The site on this Campylobacter tetratricopeptide repeat protein posed a problem of mixed chemistry. Its largely helical surface set leucines, valine and tyrosines beside a run of aspartates and a lysine, so a nanobody had to cover nonpolar side chains without stranding charges away from water. All structures and binding outcomes here were computed, not measured.

Target sequence: MDAKLYLNKAVMQLSRGLEEGGVQSLKDALKSDGDEASKVQASVILGEYFVMKGEFSQARRHLEAVAENASELEEEYDDLLNDEIYKADLLLDMIDRFGFLAK

Starting nanobody: AVQLQASGGGFVQPGGSLRLSCAASGFTFSLRHMGWFRQAPGKEREFVSYISKTGIGIYYADSVKGRFTISRDNSKNTVYLQMNSLRAEDTATYYCAKDKRGGYINSVEDVEYWGQGTQVTVSS

Computed backbone of the complex, before any changes:
């Protein structure tokens, strides 16, 4: 199953409140072969998840992989991932500002 | 009920321009990703362009990049496709498309609803 199918499954599971399944599907997307754009989307959603859990080290790991690679993503995918890059930057700013709230 | 009404097709000479519109209703347009696909006679429906719900995530098929521009106006529930430098190979029925609440759209499996198509014919 490629990354896009895992991502779509994860989004559906999370929309229904299926936390464990949704998080696992995101991790499966990252481990799969194929669509790197879907892996970026999965990384940002995992970043959101870990921010919501107060696990800022894990959140930062996923979000920095996107934000620090933005130029290469733009070269390969043009504007496709602009929402993801923007959100990663925004969440990293939040982690920097409120990192003292970490659990 | 979801409705996607594509319009603006027509007959045009090579090098010409057309602007397609797709008026949407029956769902919260500003929360959904949108795209354009096309289908030439005897061929499979193929991806043309994608625009995210915010309007900043944008992508084009290689065959139309630099010639076509996708945009959206959330206040009018409408997605547009500006087609410049048209070629005979662009002759097709054009369909607007709505997401499945997933990631980005680049294949027919990503589409939940198809609009009514509008015909674009490019011929000298």
């Amino acid at each position: 199953m490629d990354a896009k199918l895992y991502l779509n499954k994860a989004v559906m599971q999370l929309s229904r409140g299926l936390e464990e399944g949704g998080v696992q599907s995101l991790k499966d997307a990252l481990k799969s072969d194929g669509d790197e754009a879907s892996k970026v989307q999965a990384s940002v959603i995992l970043g959101e998840y870990f921010v919501m859990k107060g696990e800022f080290s894990q959140a930062r790991r996923h979000l920095e992989a996107v934000a620090e690679n933005a130029s290469e993503l733009e070269e390969e995918y043009d504007d496709l991932l602009n929402d993801e890059i923007y959100k990663a930057d925004l969440l990293l700013d939040m982690i920097d500002r409120f990192g003292f709230l970490a659990k | 009920a979801v409705q996607l009404q594509a319009s603006g097709g027509g007959f045009v000479q090579p090098g010409g321009s057309l602007r397609l519109s797709c008026a949407a209703s029956g769902f919260t347009f500003s929360l959904r990703h949108m795209g354009w696909f096309r289908q030439a006679p005897g061929k499979e429906r193929e991806f043309v362009s994608y625009i995210s719900k915010t309007g900043i995530g944008i992508y084009y098929a290689d065959s139309v990049k630099g010639r076509f521009t996708i945009s959206r106006d959330n206040s009018k529930n409408t997605v547009y496709l500006q087609m410049n430098s048209l070629r005979a190979e662009d002759t097709a029925t054009y369909y607007c498309a709505k997401d499945k609440r997933g990631g980005y759209i680049n294949s027919v499996e990503d589409v939940e609803y198809w609009g009514q198509g509008t015909q674009v014919t490019v011929s000298s």

Numbering ran sequentially along each chain, not by an antibody scheme. In the starting model, CDR2 lay along the target stretch from Y77 to D83, and framework K65 paired with target D78. CDR3 reached target K4, N8, D35, A37 and L80. Each trial was made from the best design so far, the baseline, and compared with it.

Trial 1, Y104R/N106T, ranked far lower than the start. In CDR3, Y104 had rested against target K4, A37 and L80 and hydrogen-bonded to D35, while binder N106 had bonded to target K4. The variant could not be placed reliably, and the effects of its substitutions could not be separated.

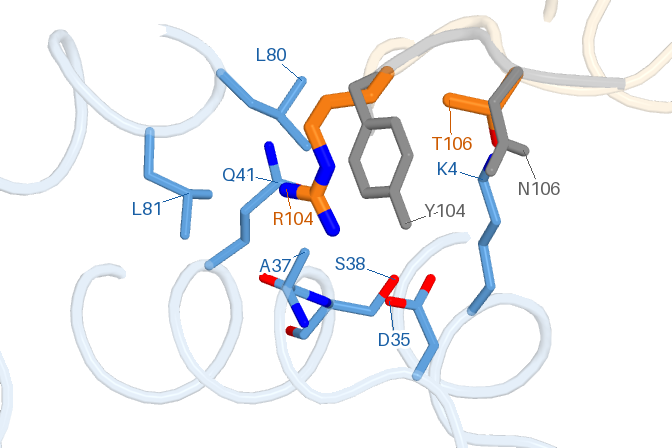
Y104R/N106T laid onto the baseline pose near target K4, D35 and L80, with old side chains gray, new ones orange and target residues blue. In every panel, a dashed line is a polar contact in that particular model; the text counts only contacts that most of the models share.

With G103L in trial 2, predicted binding was stronger. This CDR3 glycine had offered a backbone hydrogen bond to target N8, whereas leucine lay against target L7 and V11. Covering that nonpolar patch probably outweighed losing the bond and binder Y104's contact with target K4. Binder I56 also gained contact with target Y86. G103L entered the baseline.

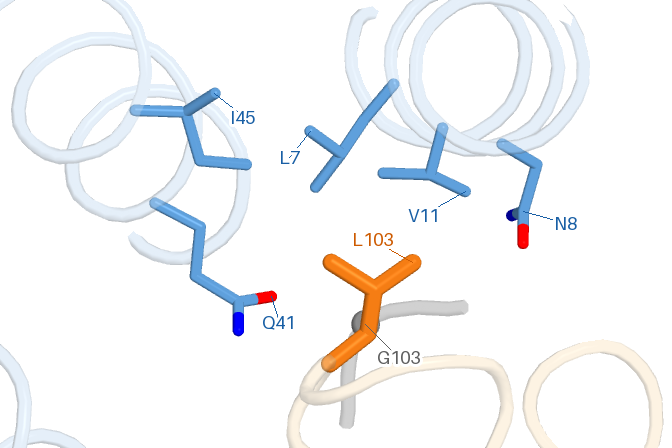
G103L beside target L7, N8 and V11.

Trial 3, L103S, was predicted to bind more weakly. Serine hydrogen-bonded to target N8 but gave up L7 and V11. Binder Y104 regained target K4, yet these contacts appeared to be worth less than the leucine's nonpolar cover.

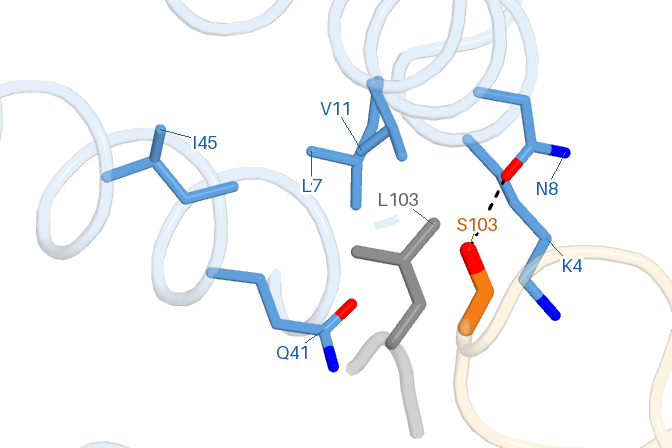
L103S with target L7, N8 and V11.

In trial 4, G57R was predicted to be very harmful. The backbone of this CDR2 glycine had hydrogen-bonded to target D83, and the variant had no dependable pose. Arginine might seem suited to an acidic surface, but there may have been no room for it where the backbone approached so closely.

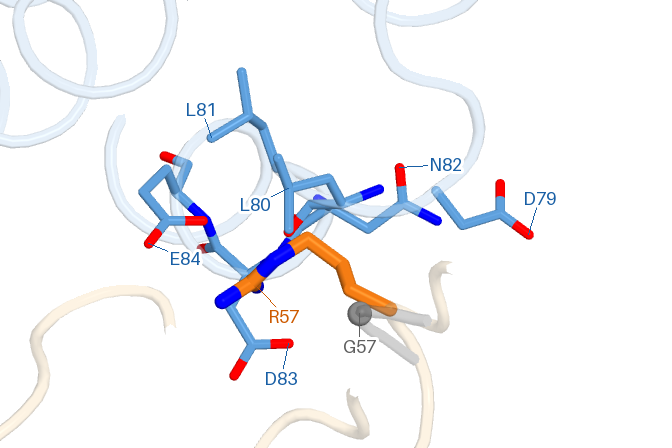
G57R laid onto the baseline pose near target D79, D83 and E84.

The I58T/Y104R pair of trial 5 ranked far lower. Binder I58 had joined target D79 and L80 through main-chain hydrogen bonding, while Y104 in this baseline touched target A37, Q41, L80 and L81 and bonded to the S38 backbone. No trustworthy complex emerged. Y104R, shared with trial 1, was a suspect but had not been tested alone.

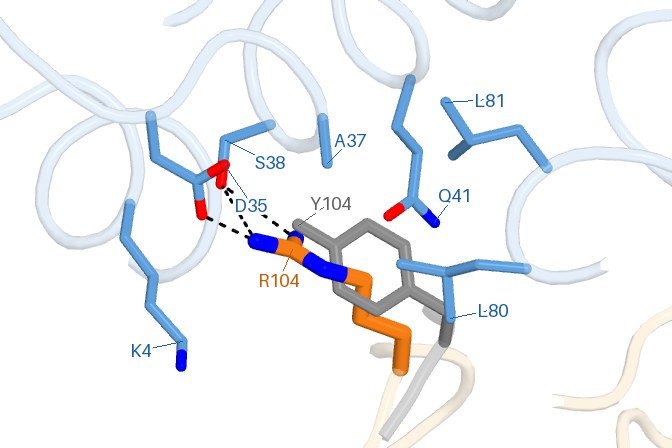
Y104R among target A37, Q41, L80 and L81.

Trial 6 introduced Y104E, and the modelled interaction got much weaker. The new contacts were uncertain, but replacing an aromatic ring with a carboxylate beside target L80 and L81 plausibly put a charge where water could not fully reach it.

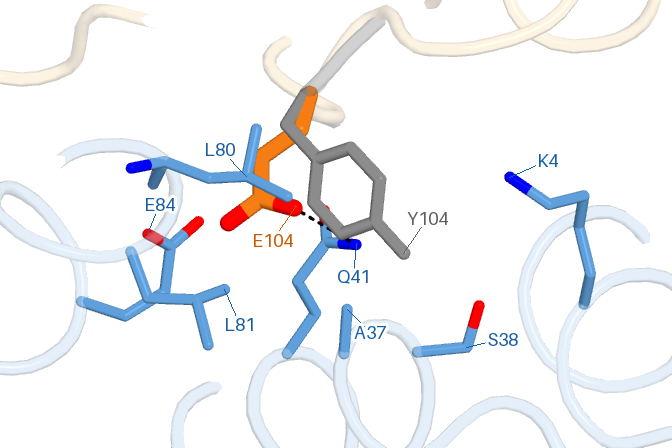
Y104E near target L80, L81 and E84.

Predicted binding was also much weaker for D110N in trial 7. This CDR3 aspartate had formed a salt bridge with target K4. Asparagine kept roughly the shape without the charge and gave no reliable pose, which suggested that the ion pair mattered.

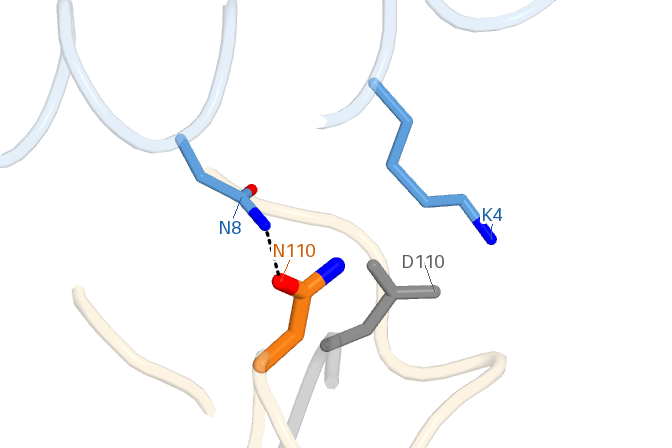
D110N with target K4 and N8.

Trial 8, S52D, ranked far below the baseline. In CDR2, S52 had sat against target D83 and hydrogen-bonded to it. The variant's placement was unresolved, but aspartate would be expected to remove a donor and bring like charges together.

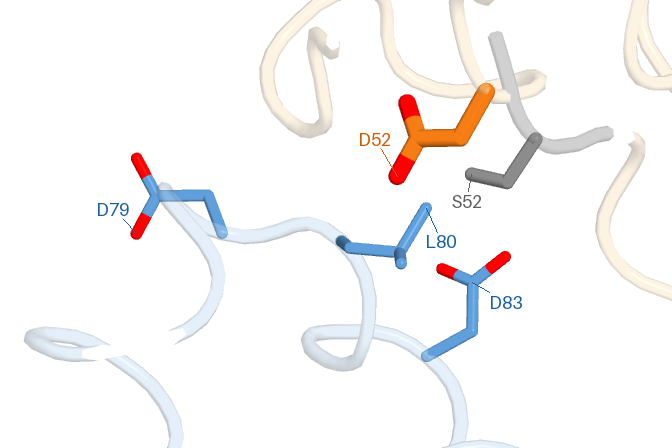
S52D near target D79, L80 and D83.

S52T, in trial 9, was predicted to bind far more weakly. Threonine retained a hydroxyl that could in principle serve target D83, yet no convincing pose resulted. Its extra methyl may have crowded the contact or turned the hydroxyl away.

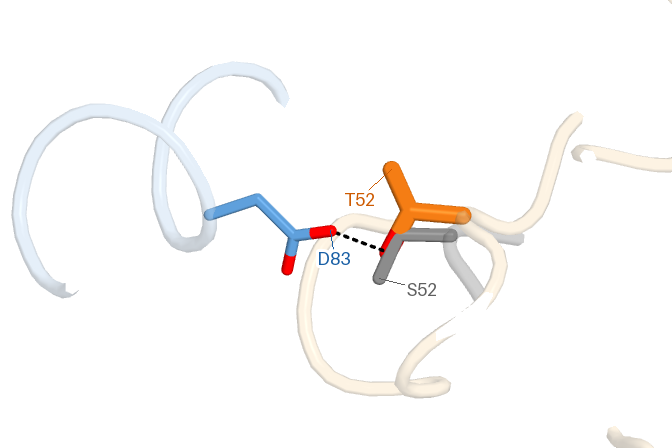
S52T beside target D83.

Trial 10 tried S52R, which was predicted to be very harmful. Even a charge complementary to target D83 yielded no settled complex. Together, the substitutions at this position implied a need for a small, precisely placed hydrogen-bond donor.

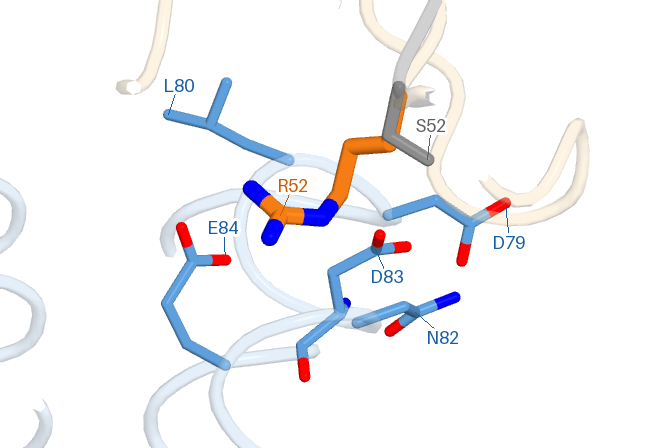
S52R laid onto the baseline pose near target D79, D83 and E84.

For L103Y in trial 11, the modelled interaction got weaker. Tyrosine kept the contacts with target L7 and V11, added Q41 and hydrogen-bonded to N8, while binder S107 lost its bond to target K4. The contacts did not clearly explain the result, although the larger ring may have shifted the loop.

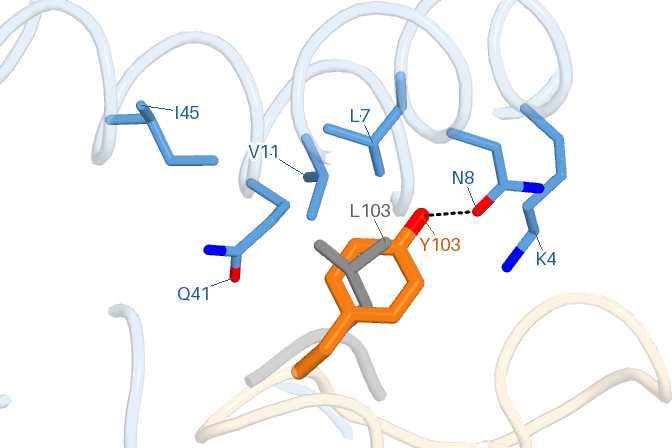
L103Y among target L7, N8, V11 and Q41.

Trial 12, L103K, ranked far lower. The leucine had covered target L7 and V11, and the lysine variant could not be positioned with confidence. A positive charge probably suited neither that nonpolar patch nor nearby target K4.

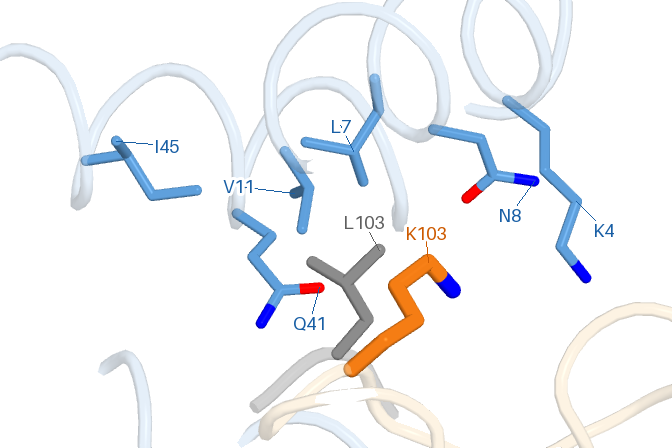
L103K near target K4, L7 and V11.

In trial 13, Y104A was predicted to bind more tightly. The ring's contacts with target A37, Q41, L80 and L81 disappeared, along with the bond to S38. Instead, the alanine backbone hydrogen-bonded to target Q41, and binder N106 settled against target L80. A small, neutral residue may have let CDR3 seat better. The baseline now carried G103L/Y104A.

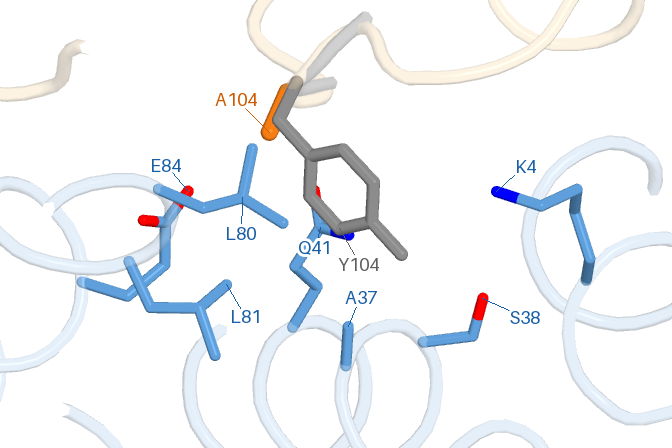
Y104A with target A37, Q41, L80 and L81.

G57L made predicted binding much weaker in trial 14. No reliable pose showed whether the backbone bond to target D83 survived. Since uncharged leucine fared like arginine, bulk or the loss of glycine's backbone freedom seemed a likelier cause than charge.

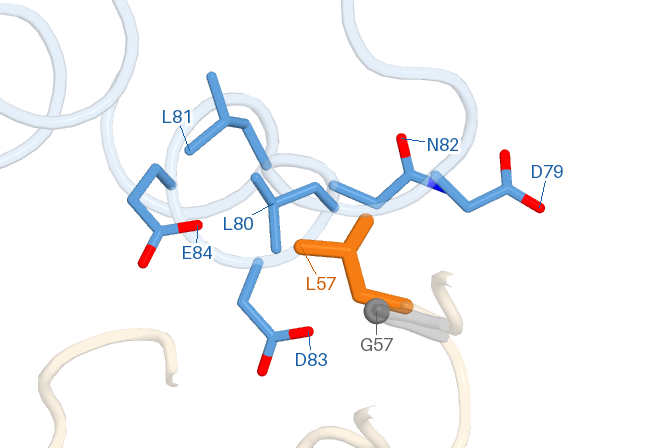
G57L laid onto the baseline pose near target L80, N82 and D83.

Trial 15, R101G/N106T, ranked higher. In CDR3, R101 had leaned on target V11 and S15, whereas glycine only grazed V11. Binder T106 kept the asparagine's hydrogen bond to target K4 and its contact with L80. Elsewhere, binder S52 regained close contact with target D83, and binder K100 lost a bond to target N8. These changes offered no clear explanation, and neither substitution could be credited alone. Both joined the baseline.

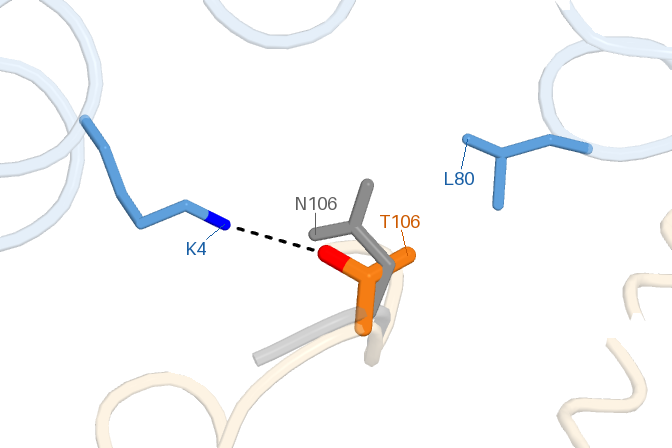
N106T beside target K4 and L80.

With A104R in trial 16, the modelled interaction got much weaker. Arginine touched target Q41 and L80 and formed a salt bridge with E84, but alanine's backbone bond to Q41 was gone. The ion pair apparently did not repay the cost of fitting a long, charged side chain there. Tested alone at last, this arginine became a plausible contributor to the results of trials 1 and 5.

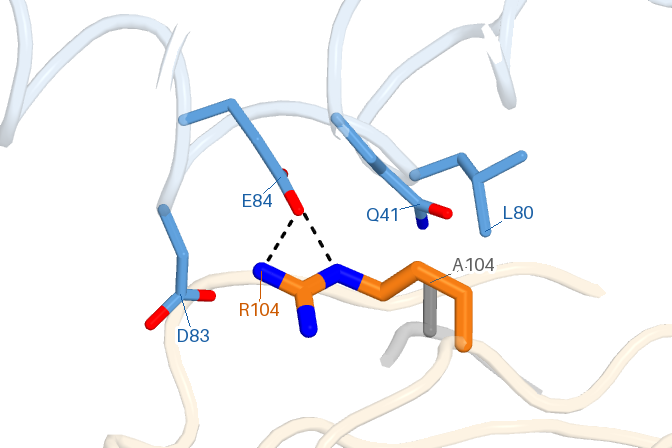
A104R with target Q41, L80 and E84.

Trial 17, G57Y, was predicted to be very harmful. The variant lacked a credible pose, consistent with a ring being unable to fit where the glycine backbone had met target D83.

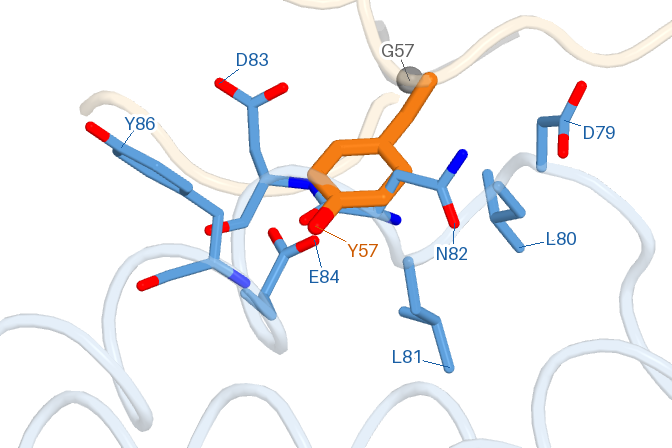
G57Y laid onto the baseline pose near target N82, D83 and Y86.

In trial 18, G57E/L103D ranked far lower. Binder G57 had bonded to target D83, and binder L103 had covered target L7, N8 and V11. The new arrangement was uncertain. Either a glutamate crowded against the acidic stretch or an aspartate on the nonpolar patch could have been responsible.

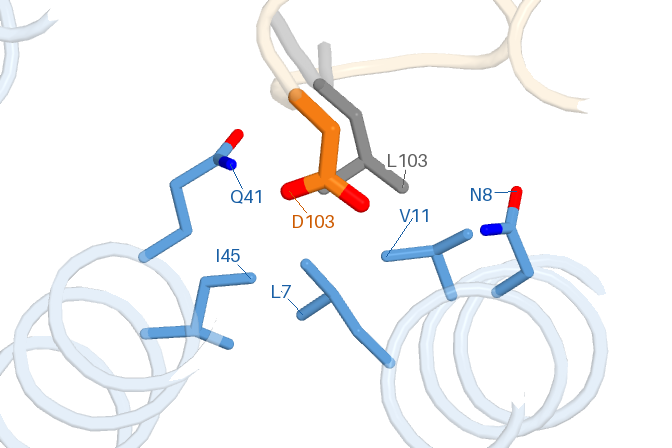
L103D laid onto the baseline pose near target L7, N8 and V11.

The best design overall was that of trial 15, carrying R101G/G103L/Y104A/N106T. It ranked far higher than the start, and its interface was predicted with confidence.

Final nanobody: AVQLQASGGGFVQPGGSLRLSCAASGFTFSLRHMGWFRQAPGKEREFVSYISKTGIGIYYADSVKGRFTISRDNSKNTVYLQMNSLRAEDTATYYCAKDKGGLAITSVEDVEYWGQGTQVTVSS

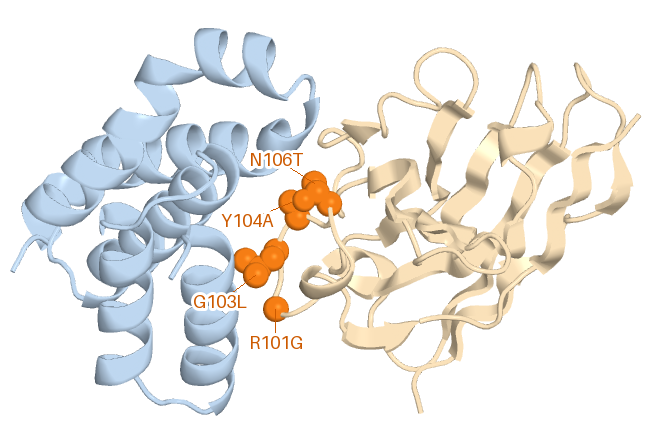
The whole final complex, with the target pale blue, the binder pale orange and side chains that differ from the start as orange spheres.

The predictions favored a close-fitting CDR2 around target D83, with serine at 52, glycine at 57 and a further hydrogen bond from T54. Binder Y50, I56, I58, Y59 and K65 completed the contact from target Y77 to Y86, although, like T54, none was varied alone. In CDR3, they favored leucine at 103 over target L7 and V11, a small neutral residue at 104 whose backbone could reach target Q41, and aspartate at 110 opposite target K4. Glycine at 101 and threonine at 106 were supported only as a pair. They disfavored bulk at 57, even modest enlargement at 52, charge at 103 or 104, and neutralizing 110. At this site, a side chain that made more contacts did not necessarily give stronger predicted binding.